Q: The target is mitochondrial cardiolipin hydrolase from Panheteroptera: MSKYMIPSLSDSFKAKRTLLVLGGCAVSLYLINKYLDKYLAGYFLRLKRQKGLDVLGINKLLTFGVSSRPCNGHKFKEFDCGNLDCNYGRLCYMLSFIENARVSVDICIYIITAKVFGDAIINAHRRGLRVRVIADSDMSFSAQSVINDLRLNEIPTRQRMSPYIMHHKFVLIDGHILLNGSMNFTMTGAFCNWENVMITTQPEMVKAFALAFQGLWEDFAPGNKTNTQEQQQHRKKTNIQNM

The starting minibinder is: MPRRRTRRILRHIARHPEHYSPRARRIARRALRTGSALTRGELEHVELAREINLRVEVAEALA

Predicted structure:
């Protein structure tokens, strides 16, 4: 009988306390590790973001020549050959930036008549992206302009009635990618003219064009007093020239 | 059959359809279902789609 001992309740209680403490430590380590993962991931992602954006940098020049002849990559008559030595491939490459935009498309364009550009812009708007268009006033009234289609699709479009020309031809994609060049968004621009389009992610150029776009967007706001004064001057010049 | 790298891009597009254009989604569904090769234009489109989306993902990571 003296060798027979029931384990004390104190020993069972100490074992249960030890398991509860170990369980509490495991939960605390899990939460601490999850917290550190979040904050360390944020820090390393900022460093990787800067380095990754440099590696993901785009610096391309598209040079359009005078040719409507399809390259050999159109064996099945597909429009998009993927060949950057072909005007079709260059045009489709430009369009792909609008088609693949995730957040926003800002467009500042002198002339836009090519349906393929109008469709890409309308489809971006239908995907829920922020789409804004600035166009030249005189070119917006041309019969071939797609600006009316954009307005019918409720895409914000702005122009200024002015004796001066808004002659920009640039696009900002997601606030990070700039397309800028000589080419109007016309079939003539893509196939009948010698044109260039630069595509860059260089941060200082993108930021400068974004500031320029926002300044024009505000200056061209409906009801801007300066816009009204230029509209009156524009009408006077047009009437004199038509005489 | 698309190459291994291209298949990874296509699978990513299929798993995150809300981040990609309807054209990119159609290409991914067709190629993954049938194993058919991509045209040069299709390949360029999905590669650019992934690249543009990566730039947004990196930008959002620290928002």
């Amino acid at each position: 009988m003296s060798k027979y001992m029931i384990p004390s309740l104190s020993d069972s209680f100490k074992a249960k306390r030890t398991l509860l403490v170990l369980g509490g430590c495991a939960v605390s380590l899990y939460l601490i590790n999850k917290y550190l993962d979040k904050y360390l991931a944020g820090y390393f992602l900022r460093l990787k973001r800067q380095k990754g954006l440099d590696v993901l940098g785009i610096n391309k020049l598209l040079t359009f020549g005078v040719s409507s002849r399809p390259c050999n990559g159109h064996k099945f008559k597909e429009f998009d050959c993927g060949n950057l030595d072909c005007n079709y491939g260059r045009l489709c490459y430009m369009l792909s930036f609008i088609e693949n935009a995730r957040v926003s498309v800002d467009i500042c364009i002198y002339i836009i008549t090519a349906k393929v550009f109008g469709d890409a812009i309308i489809n971006a708007h239908r995907r829920g992206l922020r789409v804004r268009v600035i166009a030249d006033s005189d070119m917006s009234f041309s019969a071939q302009s797609v600006i009316n289609d954009l307005r019918l699709n409720e895409i914000p479009t702005r122009q200024r009635m002015s004796p001066y020309i808004m002659h920009h031809k640039f696009v900002l994609i997601d606030g990070h990618i700039l397309l800028n060049g000589s080419m109007n968004f016309t079939m003539t621009g893509a196939f009948c003219n010698w044109e260039n389009v630069m595509i860059t992610t260089q941060p200082e150029m993108v930021k400068a064009f974004a500031l320029a776009f926002q300044g024009l967007w505000e200056d061209f706001a409906p009801g801007n007093k300066t816009n009204t004064q230029e509209q009156q001057q524009h009408r006077k010049k047009t009437n004199i020239q038509n005489m | 059959m698309p190459r291994r790298r291209t298949r990874r891009i296509l699978r990513h597009i299929a798993r995150h359809p809300e981040h990609y254009s309807p054209r990119a989604r159609r290409i991914a569904r067709r190629a993954l279902r049938t194993g058919s090769a991509l045209t040069r234009g299709e390949l360029e489109h999905v590669e650019l789609a992934r690249e543009i989306n990566l730039r947004v993902e990196v930008a959002e990571a620290l928002a």

All structures and binding effects here are computed by a model, not measured.

What happens with R40→E + H45→Q + L48→F in the binder's third helix?

A: R40 rests on target G82, H45 hydrogen-bonds to target S96 and touches E99, and L48 lies against target Y93, S96 and F97. This candidate is predicted to bind far worse, so the starting design remains the parent sequence. No reliable bound arrangement emerges, and the three mutations' effects cannot be separated.

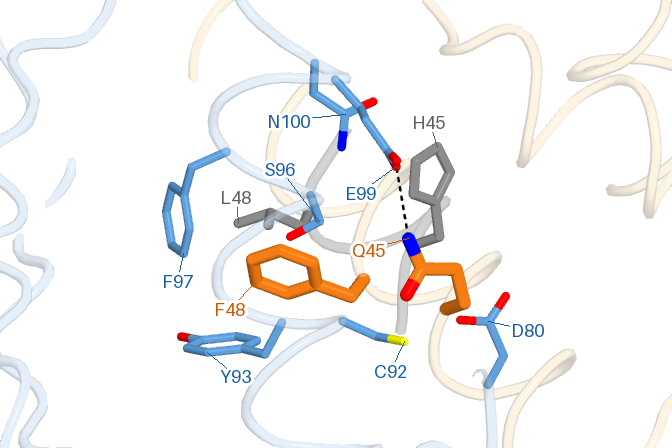
L48→F + H45→Q, with old side chains gray, new ones orange and target residues, including Y93, S96, F97 and E99, blue. These views use one predicted model apiece and draw its polar contacts as dashes; the text counts only contacts that most of the models share.

Q: What about E51→F?

A: Binder E51, also in the third helix, touches target I58. Predicted affinity increases, and F51 enters the parent sequence. The ring covers target L56, G57 and I58, a largely nonpolar patch that probably suits it better than a charged glutamate. Elsewhere, binder L62 gains contact with target K48, while binder V56 leaves target D174.

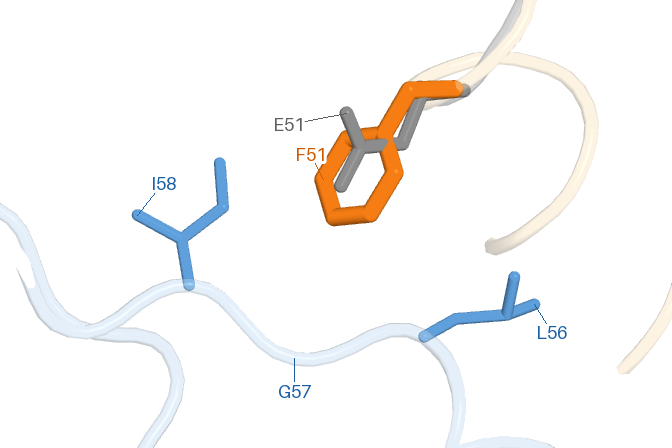
E51→F beside target L56, G57 and I58.

Q: How does A49→K fare?

A: This small third-helix alanine sits against target N100. The candidate comes out far behind in the prediction and is dropped. The model cannot place it with confidence, possibly because a long lysine has no room where the helix approaches the target.

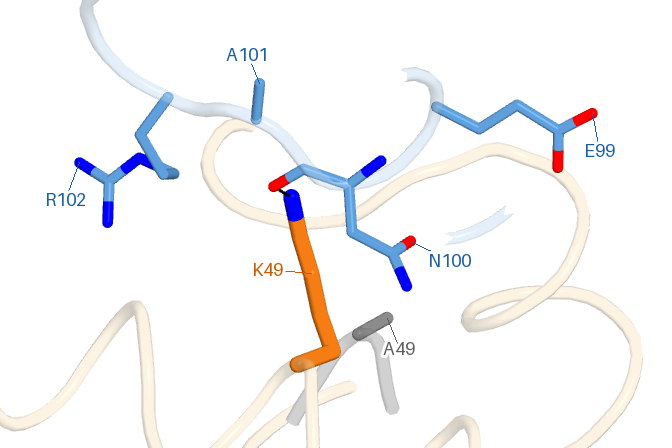
A49→K with target E99, N100, A101 and R102.

Q: And H45→V?

A: In the current parent sequence, H45 hydrogen-bonds to target S96 and N100 and touches E99, while its backbone also bonds to N100. Valine is predicted to weaken binding greatly, so histidine stays. There is no dependable complex to inspect, but a short, branched side chain may cover this surface poorly, and valine is also less favorable in helices.

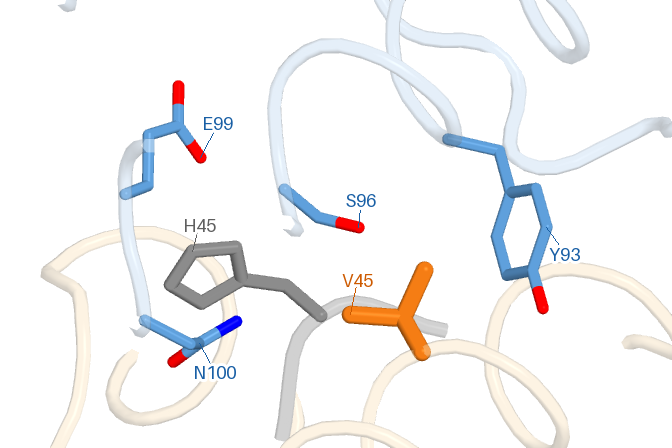
H45→V near target Y93, S96, E99 and N100.

Q: What does A49→L do?

A: It replaces the alanine facing target N100, and predicted affinity decreases sharply. A49 is retained. As with lysine, no convincing placement is found. Since a charged and a nonpolar replacement fare alike, size is the likelier problem.

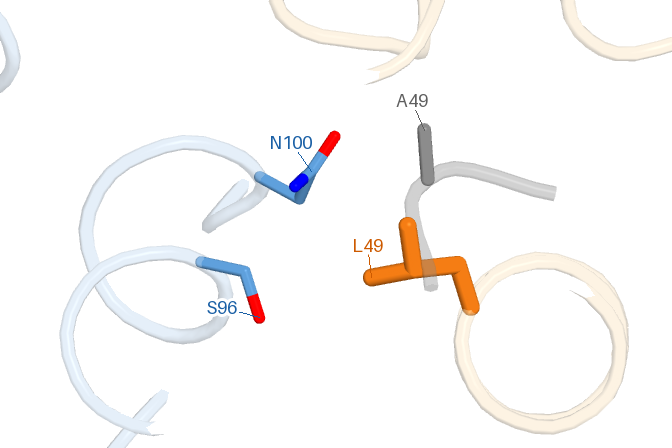
A49→L alongside target S96 and N100.

Q: What comes of V56→Y?

A: Binder V56, further along the third helix, leans on target R102. The prediction is about level, and the parent sequence stands. Tyrosine reaches target V103 as well, and binder H19 gains a hydrogen bond to target R102, but binder H45 loses its bonds to target N100. The gains and losses may cancel.

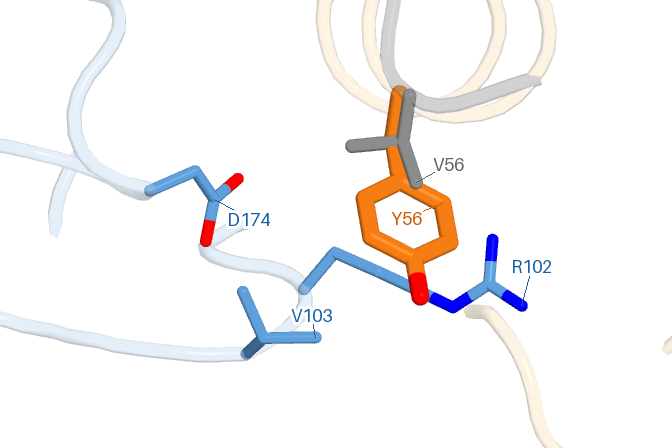
V56→Y with target R102, V103 and D174.

Q: How about H19→W?

A: H19 lies in a binder loop and touches target R102. Predicted binding is essentially unchanged, so the mutation is not kept. Tryptophan meets the same arginine, and although binder V56 regains target D174, the larger ring appears to offer little extra.

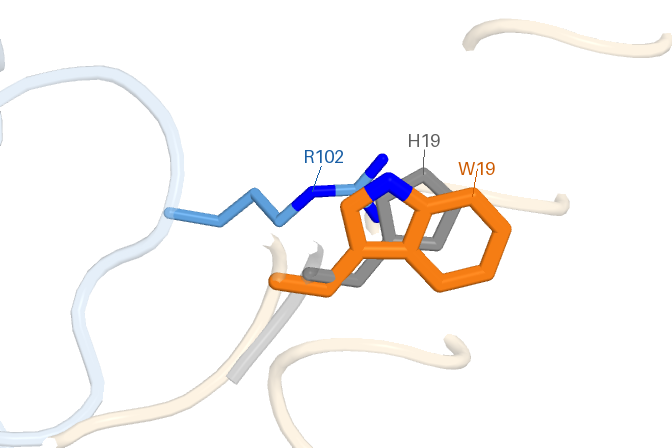
H19→W next to target R102.

Q: What is the effect of L48→K?

A: In this parent sequence, L48 nestles against target S96 and F97. The lysine candidate is far inferior by the score and is set aside. Its position on the target is uncertain, but burying a charge in a partly aromatic site would plausibly be costly.

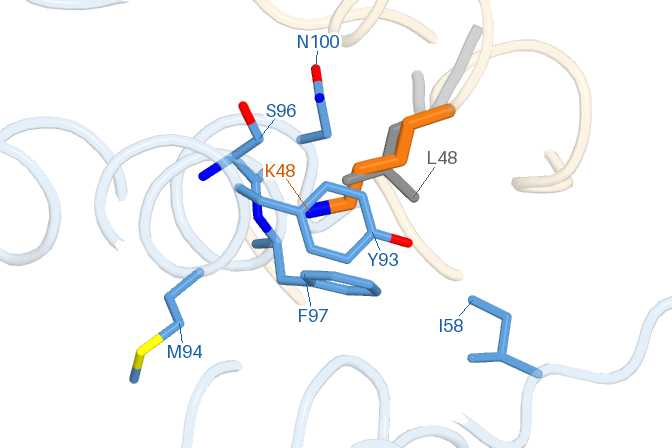
L48→K, overlaid on the earlier design's pose, among target I58, Y93, S96 and F97.

Q: And E44→R?

A: Binder E44, a helical turn before L48, contacts target Y93. Arginine is predicted to strengthen binding and joins F51 in the parent sequence. It touches target Y93 and L84 and hydrogen-bonds to the backbone of target G82, a bond that binder R40 gives up. Arginine's reach and its ability to donate hydrogen bonds probably suit this target loop.

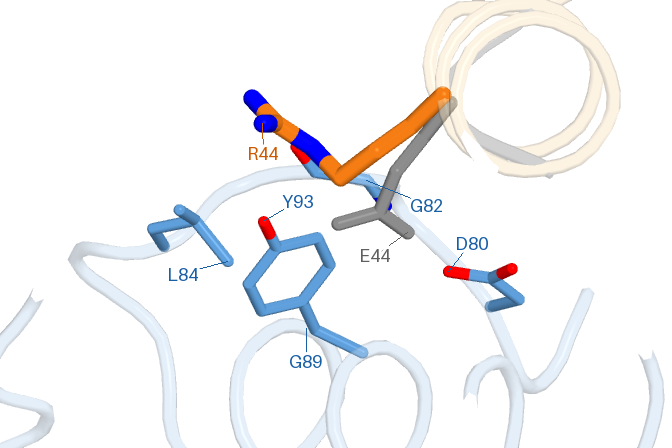
E44→R with target D80, G82, L84 and Y93.

Q: What happens with R55→H?

A: From the third helix, R55 hydrogen-bonds to the backbone of target L53 and L56 and lies against both, as well as T201. Histidine comes out far behind in the prediction, so arginine remains. The binder shifts, H55 touches only target L56, and binder V58 loses target L53. Histidine seems too short to reproduce arginine's hold on the target backbone.

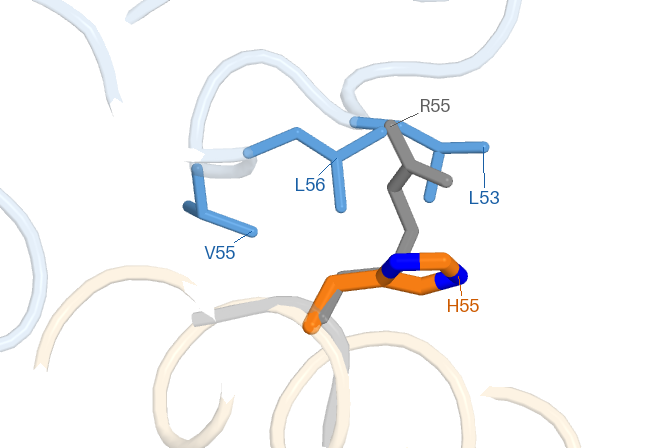
R55→H near target L53, V55 and L56, with the old binder overlaid on the new pose.

Q: How does H45→F + L48→V + E60→R turn out?

A: H45 bonds to target S96 and N100 and touches E99, L48 sits on target Y93, S96 and F97, and E60, late in the same helix, has no consistent partner. This candidate is predicted to bind better, and all three mutations pass into the parent sequence.

F45 lies across target S96, E99 and N100 and keeps the backbone bond to N100, suggesting that a ring can serve without histidine's side-chain bonds. V48 keeps leucine's partners. R60 comes near target R102, a like-charge pairing that does not explain the gain, while binder R23 adds a salt bridge to target E99. No single mutation can be credited.

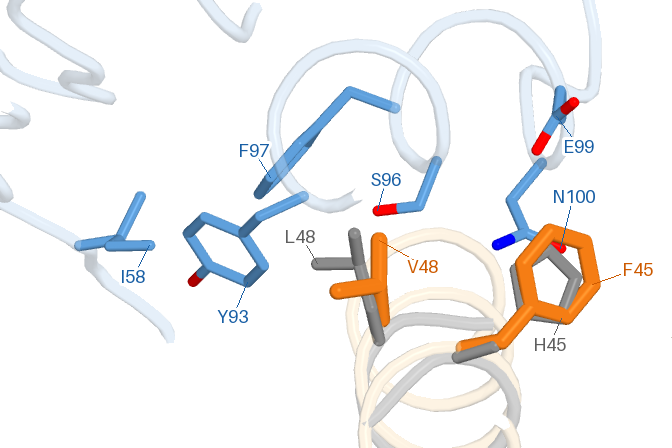
L48→V + H45→F with target Y93, S96, F97, E99 and N100.

Q: What about A49→F + F51→Y + I52→A?

A: A49 faces target N100, F51 now covers target L56, G57, I58 and I177, and neighboring I52 fits against target F97, N100 and I177. Predicted affinity decreases steeply, and none of these is kept. The model settles on no trustworthy complex. Crowding at binder position 49 would match the earlier candidates, though trimming I52 or adding a hydroxyl to F51 could also contribute.

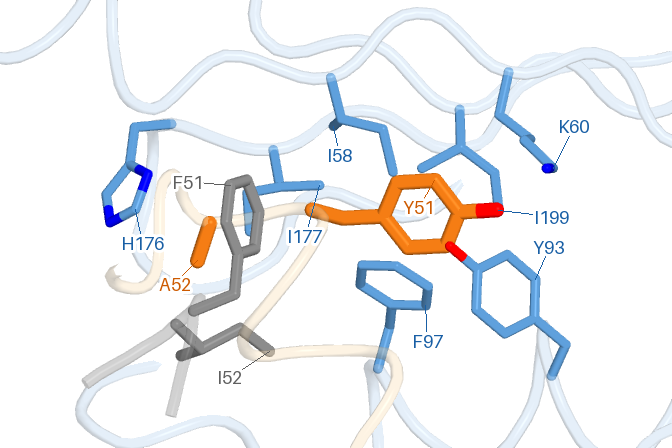
F51→Y + I52→A, overlaid on the earlier design's pose, near target I58, F97 and I177.

Q: And R40→D + F45→V + R55→A?

A: R40 touches target G82 and N83, F45 covers target S96, E99 and N100, and R55 bonds to the backbone of target L53 and L56. By the score this candidate is greatly inferior, leaving the parent sequence as it is. Its binding geometry is unresolved. Valine at 45 and replacement of R55 each fare badly alone, so both are suspects, while the aspartate's share is unknown.

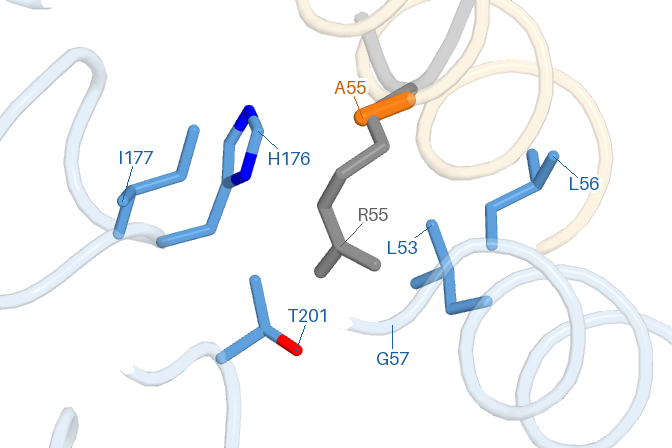
R55→A, overlaid on the earlier design's pose, with target L53, L56 and T201.

Q: What does F45→Y do?

A: The binder's phenylalanine spans target S96, E99 and N100. Tyrosine is predicted to bind about equally well, and F45 stays. The new ring keeps those contacts and adds a hydrogen bond to target E99, but binder R23 loses its salt bridge to that glutamate. One polar interaction may simply replace another.

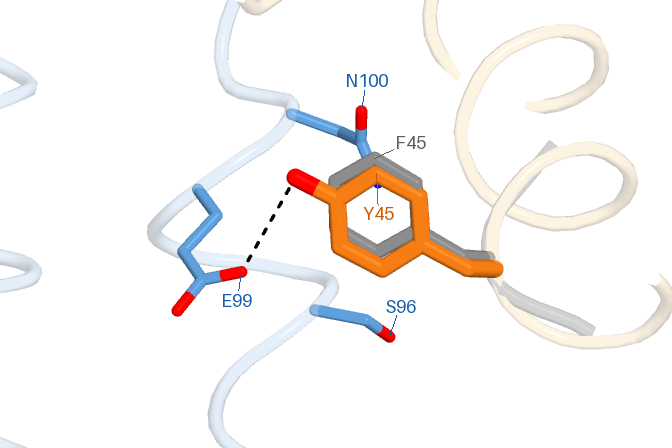
F45→Y beside target S96, E99 and N100.

Q: How does A49→I + I52→Q + L62→S fare?

A: A49 meets target N100, I52 contacts target F97, N100 and I177, and L62, near the binder's end, rests on target R49. Together the mutations are predicted to weaken binding severely, and they are discarded. I49 still touches target N100, Q52 bonds to that residue's backbone but loses target F97, and S62 makes no lasting contact. Lost nonpolar packing and extra bulk at 49 are plausible causes that this candidate cannot separate.

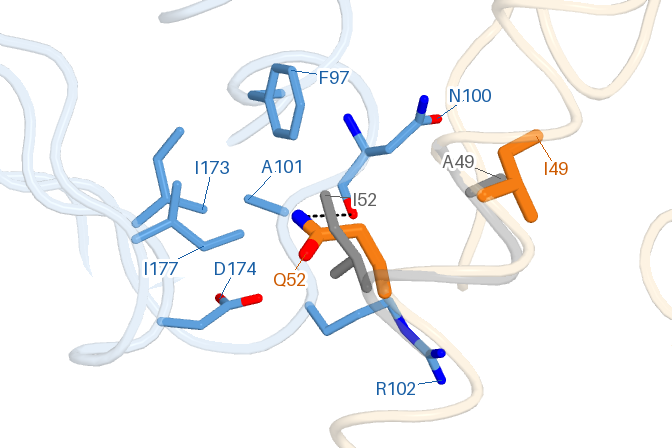
I52→Q + A49→I with target F97, N100, R102 and I177.

Q: Which design is best overall?

A: The one carrying E44→R + H45→F + L48→V + E51→F + E60→R, which is predicted to bind far better than the start, with a confidently modelled interface: MPRRRTRRILRHIARHPEHYSPRARRIARRALRTGSALTRGELRFVEVARFINLRVEVARALA

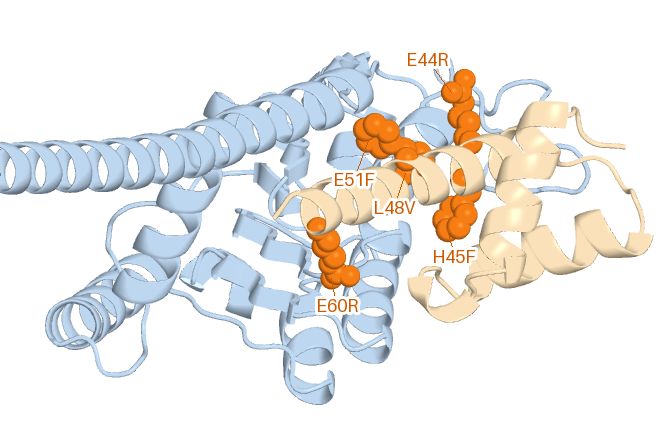
The whole final complex, with the target pale blue, the binder pale orange and side chains that differ from the start as orange spheres.

Q: What does this target want from a binder?

A: The predictions favor a helix with a nonpolar center and arginines on either side. In the center, binder F51 covers target L56 through I58, binder I52 meets target F97 and I177, and leucine or valine at binder position 48 faces target Y93 and F97. Binder position 45 suits a ring, whether histidine, phenylalanine or tyrosine, while 49 does best as a small alanine against target N100. On the flanks, binder R44 bonds to the target backbone at G82, and binder R55 does so at L53 and L56.

The predictions argue against bulk at binder position 49, lysine at 48, valine at 45 and shortening R55. Keeping I52 and R40 looks prudent, though the evidence comes only from combined mutations. Larger aromatic residues at binder positions 19 and 56 bring no clear predicted benefit.